The target is a putative lumazine-binding protein from Bacteroidota.

Target sequence: MEVSQEEKQGILRAIDLYVEGGRKASGKIAAEAFSPTATMSWNEEGKLKSVPIQVLIDGFDSWEPTEASYELTTLDVAEDVAIVRIESQFGPSKFADMFTLVKDGELWKIVSKVYHVKK

Starting nanobody, numbered sequentially along the chain: QVKLEESGGGLVQAGRSLRLSCAASEHISDDYNLGWFRQAPGKERESVAVIYDSGDSISYADSVKGRFTISRDNAKKTLYLQMNSLKPEDTAVYYCAARSVRNIFSPSWGQGTQVTVSS

Here is the predicted structure of the unmutated complex.
């Protein structure tokens, strides 16, 4: 993990925005974390599901604020691309998340979220 | 996709009670978070009461605590909102919502039922 603190902070700002979006029930906040063309994908009962990130954004807007937190497990950077793995929780729902990011100008943006719903 | 249909709305005098019902198109199991939301004219939709985990955790808006009670009957596939000591400020369209714990990003919503509380 030979990532500068400046790069790590920039990457985690995107993760923080995603989590804060869920915490405040704000798709506007969450949308700042993602590329407009980002996707999220997961395994649902043995099948791959994929949807545009707008589904997550609308879902955050529609529900109520909740407690949310995450623990970083992996962060790796290659120039202007990155991967992040976290364990996250939104209310009673717990997730194993993996993100891919690209630096877009001065801001890191999430391009892909894949996740597994934990028991 | 769960389909939800509200009933029980109407015109009621302040201080009186009303009970809303929400019928689900399929079994609503412990795998769903269930809630009532409301939207008054010119305001954003807000949460009123939400049941998390099999009813072990319930969230109420501060403005309704002690007056409203959310409950569910899984055998009847029905969610209820008992509204006591109604106030004019409770006037709104009330919506039933269901959100799978495995997909917190895409809630299902009913069409809404109007509650009007007169002085």

All structures and outcomes described here come from computation, not from experiment.

In the first round the binder undergoes R99L and N103W, and its complex with the target is predicted to form less readily. In the starting CDR3 loop, R99 lies against target W63, while N103 only grazes target W42 and Y115. The double mutant cannot be placed reliably on the target, and neither mutation can be singled out. The starting design remains the baseline.

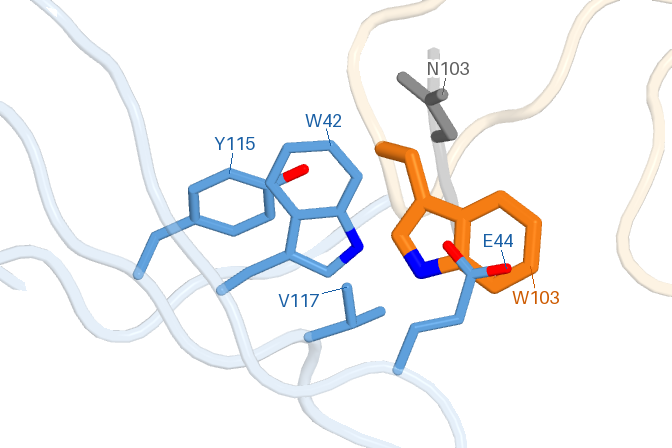
N103W near target W42, E44, Y115 and V117, with the variant overlaid on the earlier pose (old side chain gray, new one orange, target residues blue). Here and below, any dashes link polar atoms that lie close in one sampled model; the text follows the consensus of the predictions, so the two can differ.

When F105Y is introduced into CDR3, predicted binding improves. The phenylalanine sits among target M40, L56, F60, K113 and Y115, a largely hydrophobic patch. Tyrosine keeps most of these neighbors, exchanging K113 for V55, and binder P107 gains contact with target S62. The patch apparently suits an aromatic ring and has room for a hydroxyl at its tip. Y105 enters the baseline.

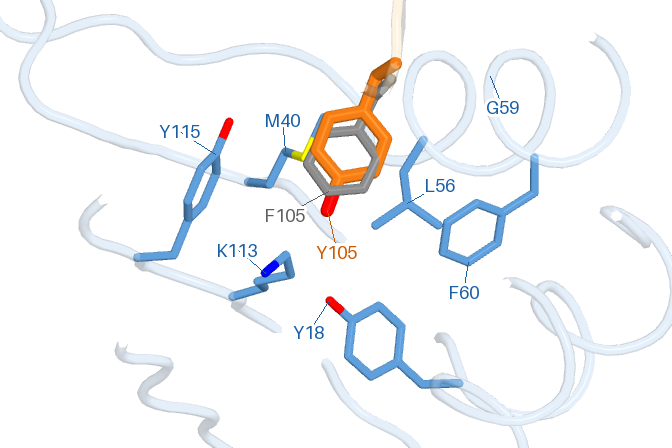
F105Y among target Y18, M40, L56, F60, K113 and Y115.

Calculations indicate that Y52N, in CDR2, strongly disfavors complex formation. The tyrosine hydrogen-bonds to target W63 and E64 and rests against E64 and P92, whereas asparagine retains only the P92 contact. The binder shifts, its S47 leaves target E64, and its D31 approaches the like-charged target E45. A new hydrogen bond from binder N33 to target S93 does not compensate. Asparagine is probably too short to stand in for tyrosine, and Y52 stays.

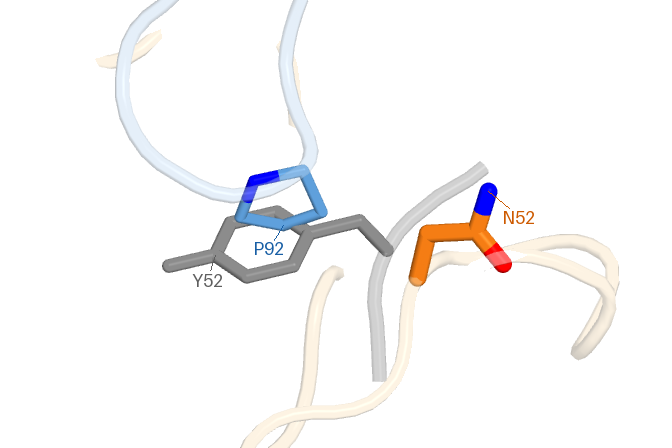
Y52N beside target P92, with the old binder overlaid on the new pose.

If the binder undergoes I104L in CDR3, the complex is expected to form less readily. Isoleucine touches target F90 and F95, but leucine reaches only F95. Nearby, binder V101 loses its backbone hydrogen bond to target S93, and binder R102 trades packing against target V117 for a backbone hydrogen bond to Y115. The contacts do not reveal which difference matters, and the mutation is dropped.

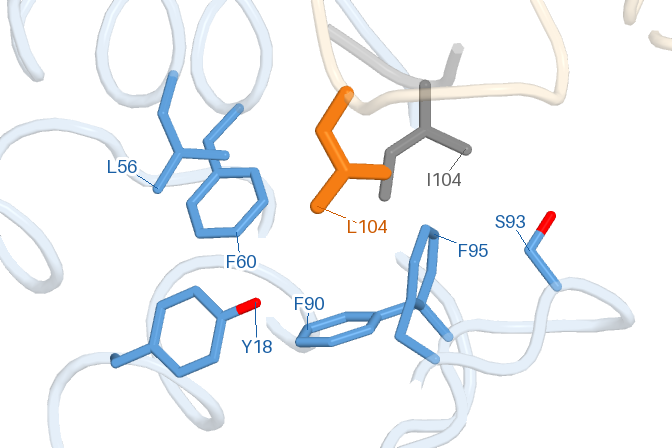
I104L with target Y18, L56, F60, F90, S93 and F95.

When V50L is introduced into CDR2, modelled binding declines sharply. Both side chains contact target W63 and E64, so the direct contacts do not explain the size of the loss. Binder Y52 no longer packs against target E64, while framework W109 gains target W63. One possibility is that a residue larger than valine crowds its neighbors here. The baseline keeps V50.

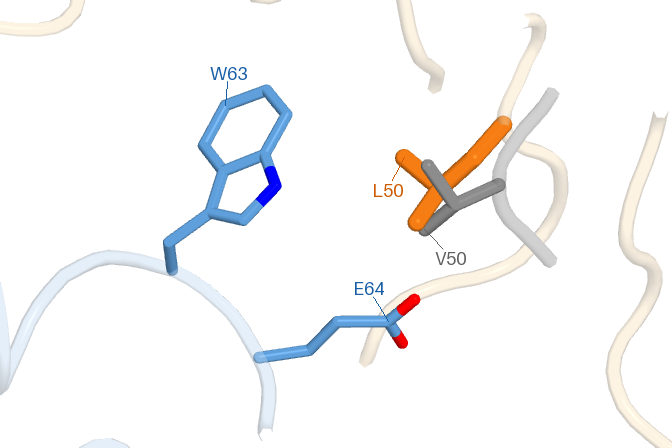
V50L against target W63 and E64.

Calculations indicate that N33Y in CDR1, together with D53I in CDR2, strongly disfavors the complex. Tyrosine turns a glancing contact with target W63 and P92 into real packing, while isoleucine loses the aspartate's faint contact with P92. Meanwhile binder Y52 loses its hydrogen bonds to target W63 and E64. The new packing may come at the expense of more valuable polar contacts, though either mutation could be responsible. Both are discarded.

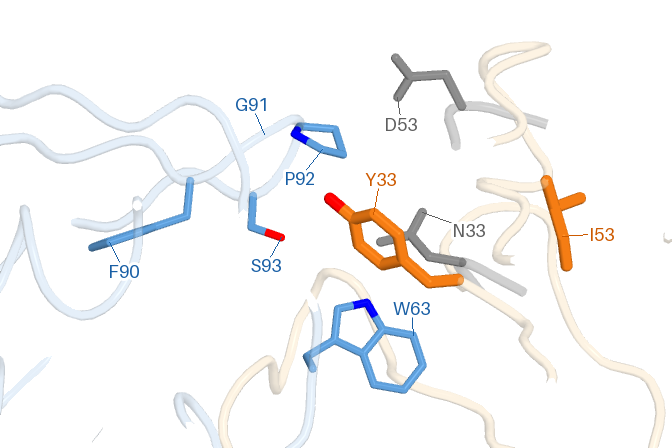
N33Y and D53I near target W63, F90, G91, P92 and S93.

If the binder takes on D53Y and Y105S, the complex is predicted to form far less readily. D53 scarcely reaches target P92, but Y105 fills the hydrophobic patch around target M40, L56 and F60. No dependable pose emerges for the variant. Serine would leave much of that patch uncovered, a plausible cause that this round cannot separate from the effect of D53Y. The baseline stands.

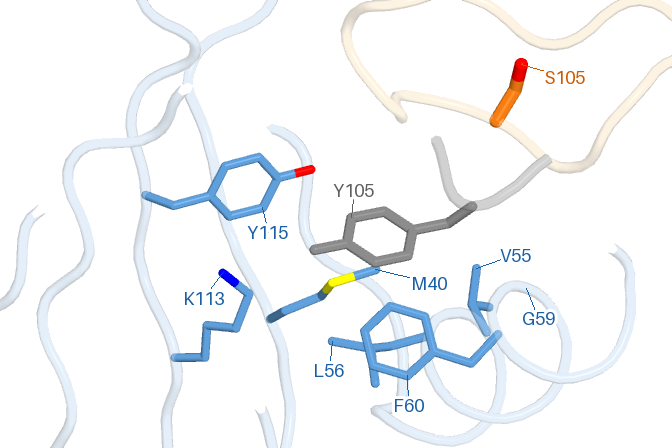
Y105S overlaid on the earlier pose, among target M40, V55, L56, F60, K113 and Y115.

When N33K alone is introduced, predicted binding falls steeply. The asparagine lies at the fringe of target W63 and P92, and the lysine variant has no well-defined placement. A long, positively charged side chain may fit poorly here, even though the original residue makes little contact. N33 is retained.

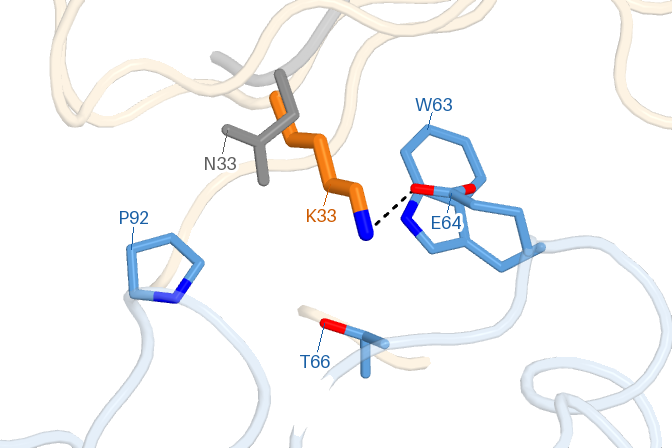
N33K near target W63, E64, T66 and P92.

Calculations indicate that the CDR3 mutations R99F, V101Y and S106E together strongly disfavor complex formation. In the baseline, R99 leans on target W63, V101 makes a backbone hydrogen bond to target S93, and S106 brushes target V55. The variant's pose is too uncertain to interpret, so the added bulk, the added negative charge and the lost arginine all remain possible causes. None of the mutations is kept.

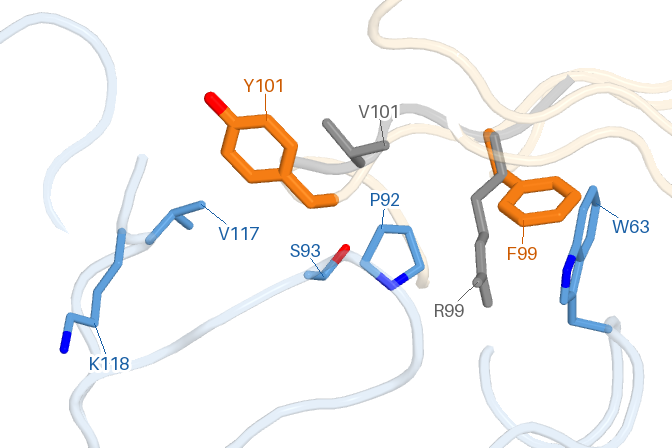
V101Y and R99F overlaid on the earlier pose, with target W63, P92, S93, V117 and K118.

If the binder undergoes V50Y and P107T, the complex is expected to form much less readily. Both original residues adjoin target W63, with V50 also touching target E64 and P107 touching target S62. The variant cannot be positioned with confidence. A bulky ring at position 50 fits the crowding suspected with leucine, but losing proline may also loosen CDR3. The baseline is unchanged.

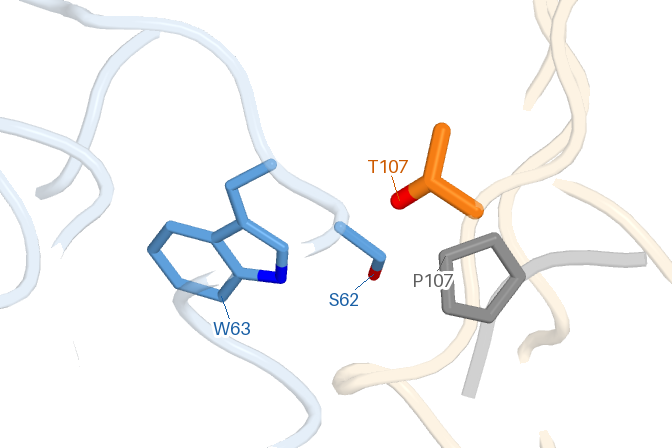
P107T beside target S62 and W63.

When Y105Q is introduced, computed binding declines severely. The tyrosine's contacts with target M40, V55, L56, F60 and Y115 give way to an uncertain pose. Because this mutation comes alone, it shows the importance of position 105 more clearly than the serine variant does. A flexible, polar amide is presumably a poor substitute for the broad ring that phenylalanine and tyrosine share. Y105 stays.

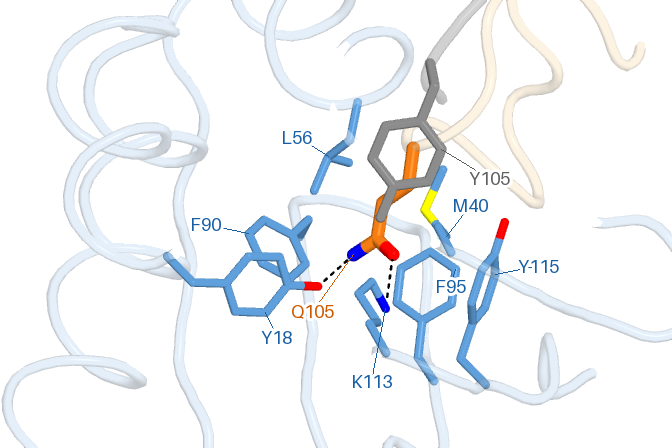
Y105Q among target Y18, M40, L56, F90, F95, K113 and Y115.

Calculations indicate that N33D, D53H and R102K, one in each CDR, together favor complex formation. Histidine settles against target P92, which the aspartate only brushes. D33 barely meets target W63, and K102 replaces the arginine's packing on target V117 with light contact near W42, Y115 and V117. Binder V101 loses its backbone bond to target S93, and binder I104 leaves target F90. Ring packing against proline is a plausible source of the gain, but it is not isolated. All three mutations join the baseline.

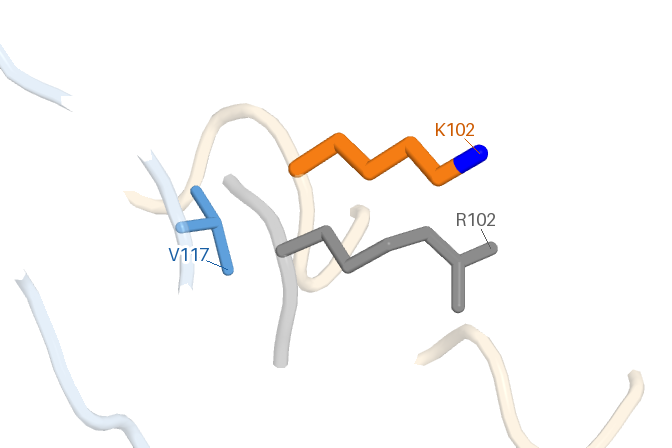
R102K beside target V117.

If the binder undergoes R99E, the complex is predicted to form far less readily. Arginine lies against target W63, whereas the glutamate variant finds no reliable pose. A tryptophan ring generally welcomes a flat, positively charged guanidinium group. Glutamate offers no such interaction and may also be repelled by the acidic target E64. R99 is kept.

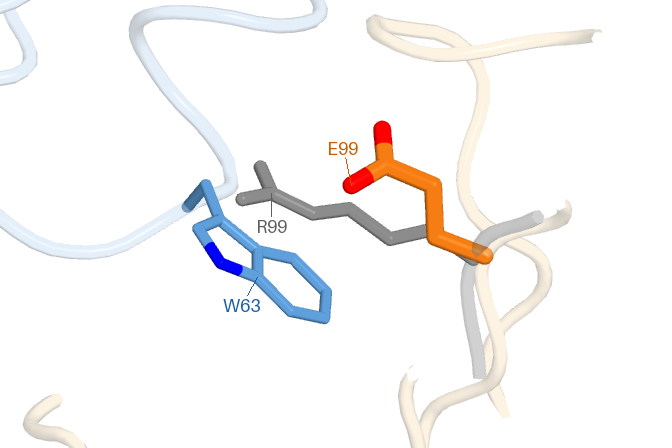
R99E beside target W63.

When V50I, Y52F and V101L are introduced together, modelled binding drops markedly. I50 still contacts target W63 and E64, and L101, like valine, hardly touches target V117. F52 stays against target P92 but lacks the hydroxyl for hydrogen bonding to W63 and E64. Binder S59 also loses its hydrogen bond to target E64 and binder H53 leaves P92, although binder K102 gains contacts with target W42 and E45. The lost polar network is a likely cause, in keeping with Y52N. The set is rejected.

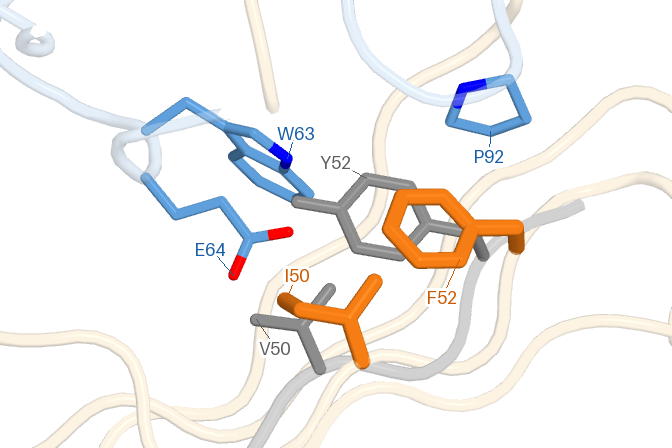
Y52F and V50I with target W63, E64 and P92.

Calculations indicate that S54D and S57T, both in CDR2, favor the complex. Neither serine has a lasting contact with the target, but both replacements pack against target P92. Binder H53 also reaches target S93, while binder S47 gives up its hydrogen bond to target E64. Closer enclosure of the proline seems to outweigh that loss, and the pair is carried forward.

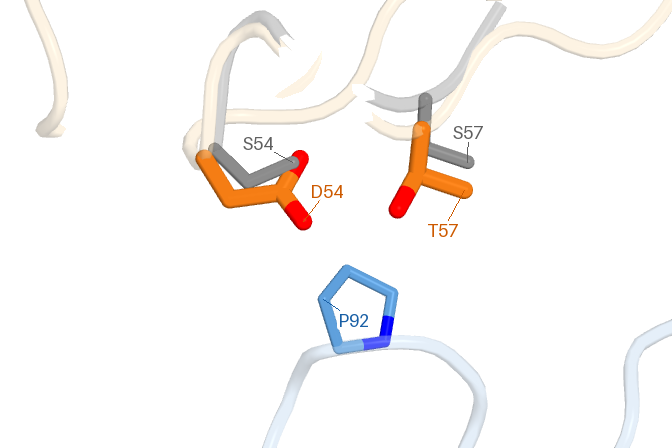
S54D and S57T around target P92.

If the binder then undergoes D54F, the complex is expected to form less readily. Unlike aspartate, phenylalanine makes no stable contact with target P92, and binder T57 loses the proline too. Binder S47 regains its hydrogen bond to target E64, which again appears the less valuable interaction. The ring may be too large for this position, and D54 remains.

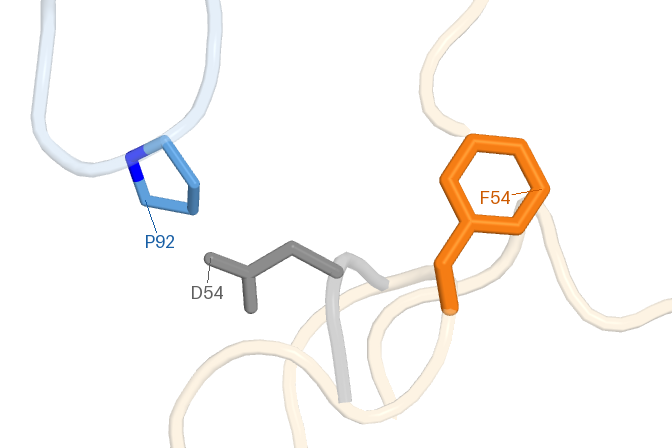
D54F near target P92.

When S59N in CDR2 and R99I in CDR3 are introduced, predicted binding declines sharply. The serine's hydrogen bond to target E64 dwindles to a slight touch with asparagine. Isoleucine still packs against target W63, but without the arginine's charge. Either loss could account for the result, and a new hydrogen bond from binder Y105 to target Y18 does not offset them. Neither mutation is adopted.

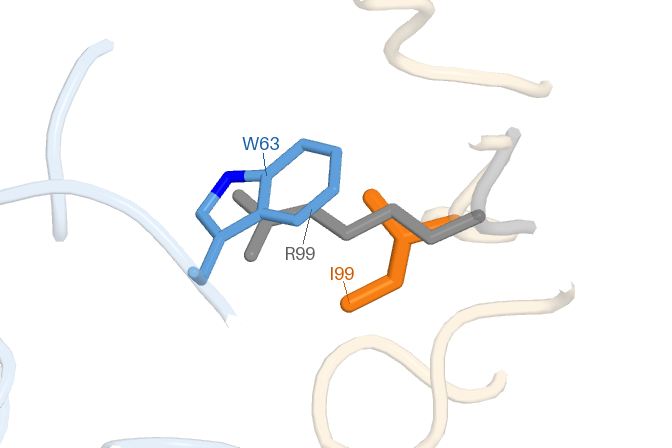
R99I against target W63.

Calculations indicate that D33V with K102Y strongly disfavors complex formation. Valine, like aspartate, only skims target W63. Tyrosine engages the target much more than lysine does, making backbone hydrogen bonds to W42 and Y115, packing against E44, V117 and K119, and hydrogen-bonding to K119. Binder Y52, however, loses its hydrogen bond to target W63 while gaining packing on E64. That lost bond may matter, but the contacts do not fully explain the outcome. The baseline holds.

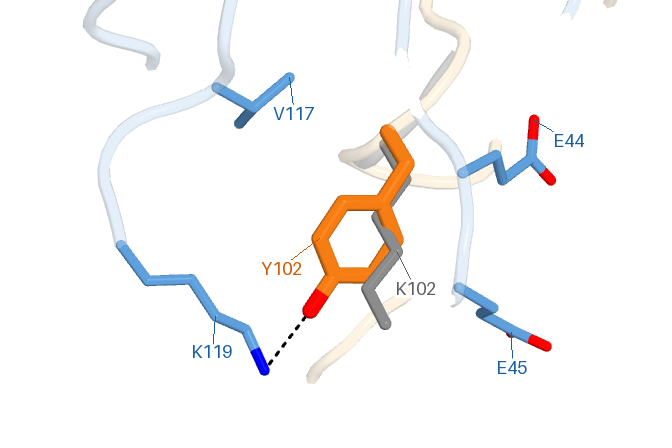
K102Y among target E44, E45, V117 and K119.

If the binder undergoes S100R and I104P in CDR3, the complex is predicted to form more readily. Serine has no steady partner, whereas arginine forms salt bridges with target E44 and E45. Proline exchanges the isoleucine's packing on target F95 for faint contact with F95 and Y115, and binder P107 gains target S62. Charge pairing is an attractive explanation, and proline may stiffen the loop, but their contributions cannot be separated. Both mutations are kept.

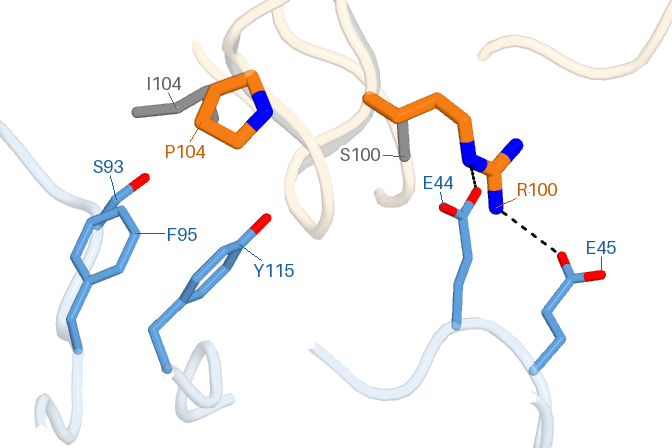
I104P and S100R with target E44, E45, S93, F95 and Y115.

The best design overall carries N33D, D53H, S54D, S57T, S100R, R102K, I104P and F105Y. It is predicted to bind far better than the starting nanobody, and its interface is modelled with confidence.

Final sequence: QVKLEESGGGLVQAGRSLRLSCAASEHISDDYDLGWFRQAPGKERESVAVIYHDGDTISYADSVKGRFTISRDNAKKTLYLQMNSLKPEDTAVYYCAARRVKNPYSPSWGQGTQVTVSS

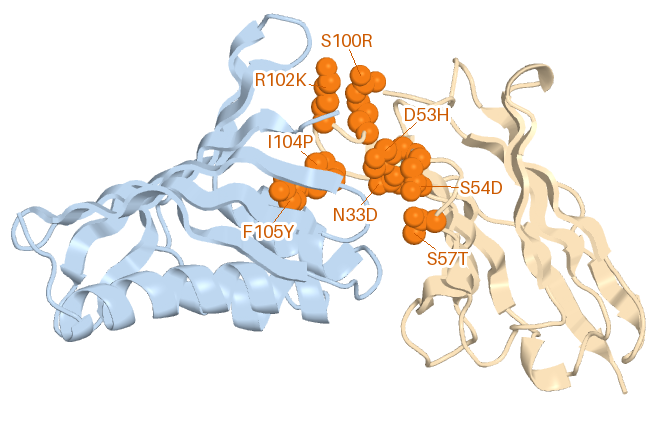
The final complex, with the target pale blue, the binder pale orange and the side chains that differ from the start as orange spheres.

The predictions favor an aromatic residue at binder position 105, preferably tyrosine, which in the final model lies among target M40, V55, L56, F60 and Y115 and hydrogen-bonds to K113. They also favor surrounding target W63 with binder F37, V50, A97, R99 and P107, with a compact valine at 50 and arginine at 99. Hydroxyl-bearing side chains complete this region, as binder Y52 hydrogen-bonds to target W63 and E64, and binder S59 to E64. On evidence drawn mostly from combined mutations, the models further prefer H53, D54 and T57 gathered around target P92, and a positive residue at 100 facing target E44 and E45.

The predictions argue against nonaromatic polar residues at binder position 105, larger ones at 50, lysine at 33, phenylalanine at 54, a negative charge at 99, and changes that disturb the hydrogen bonds of Y52. Added contact elsewhere is not expected to rescue a design that gives up these central interactions.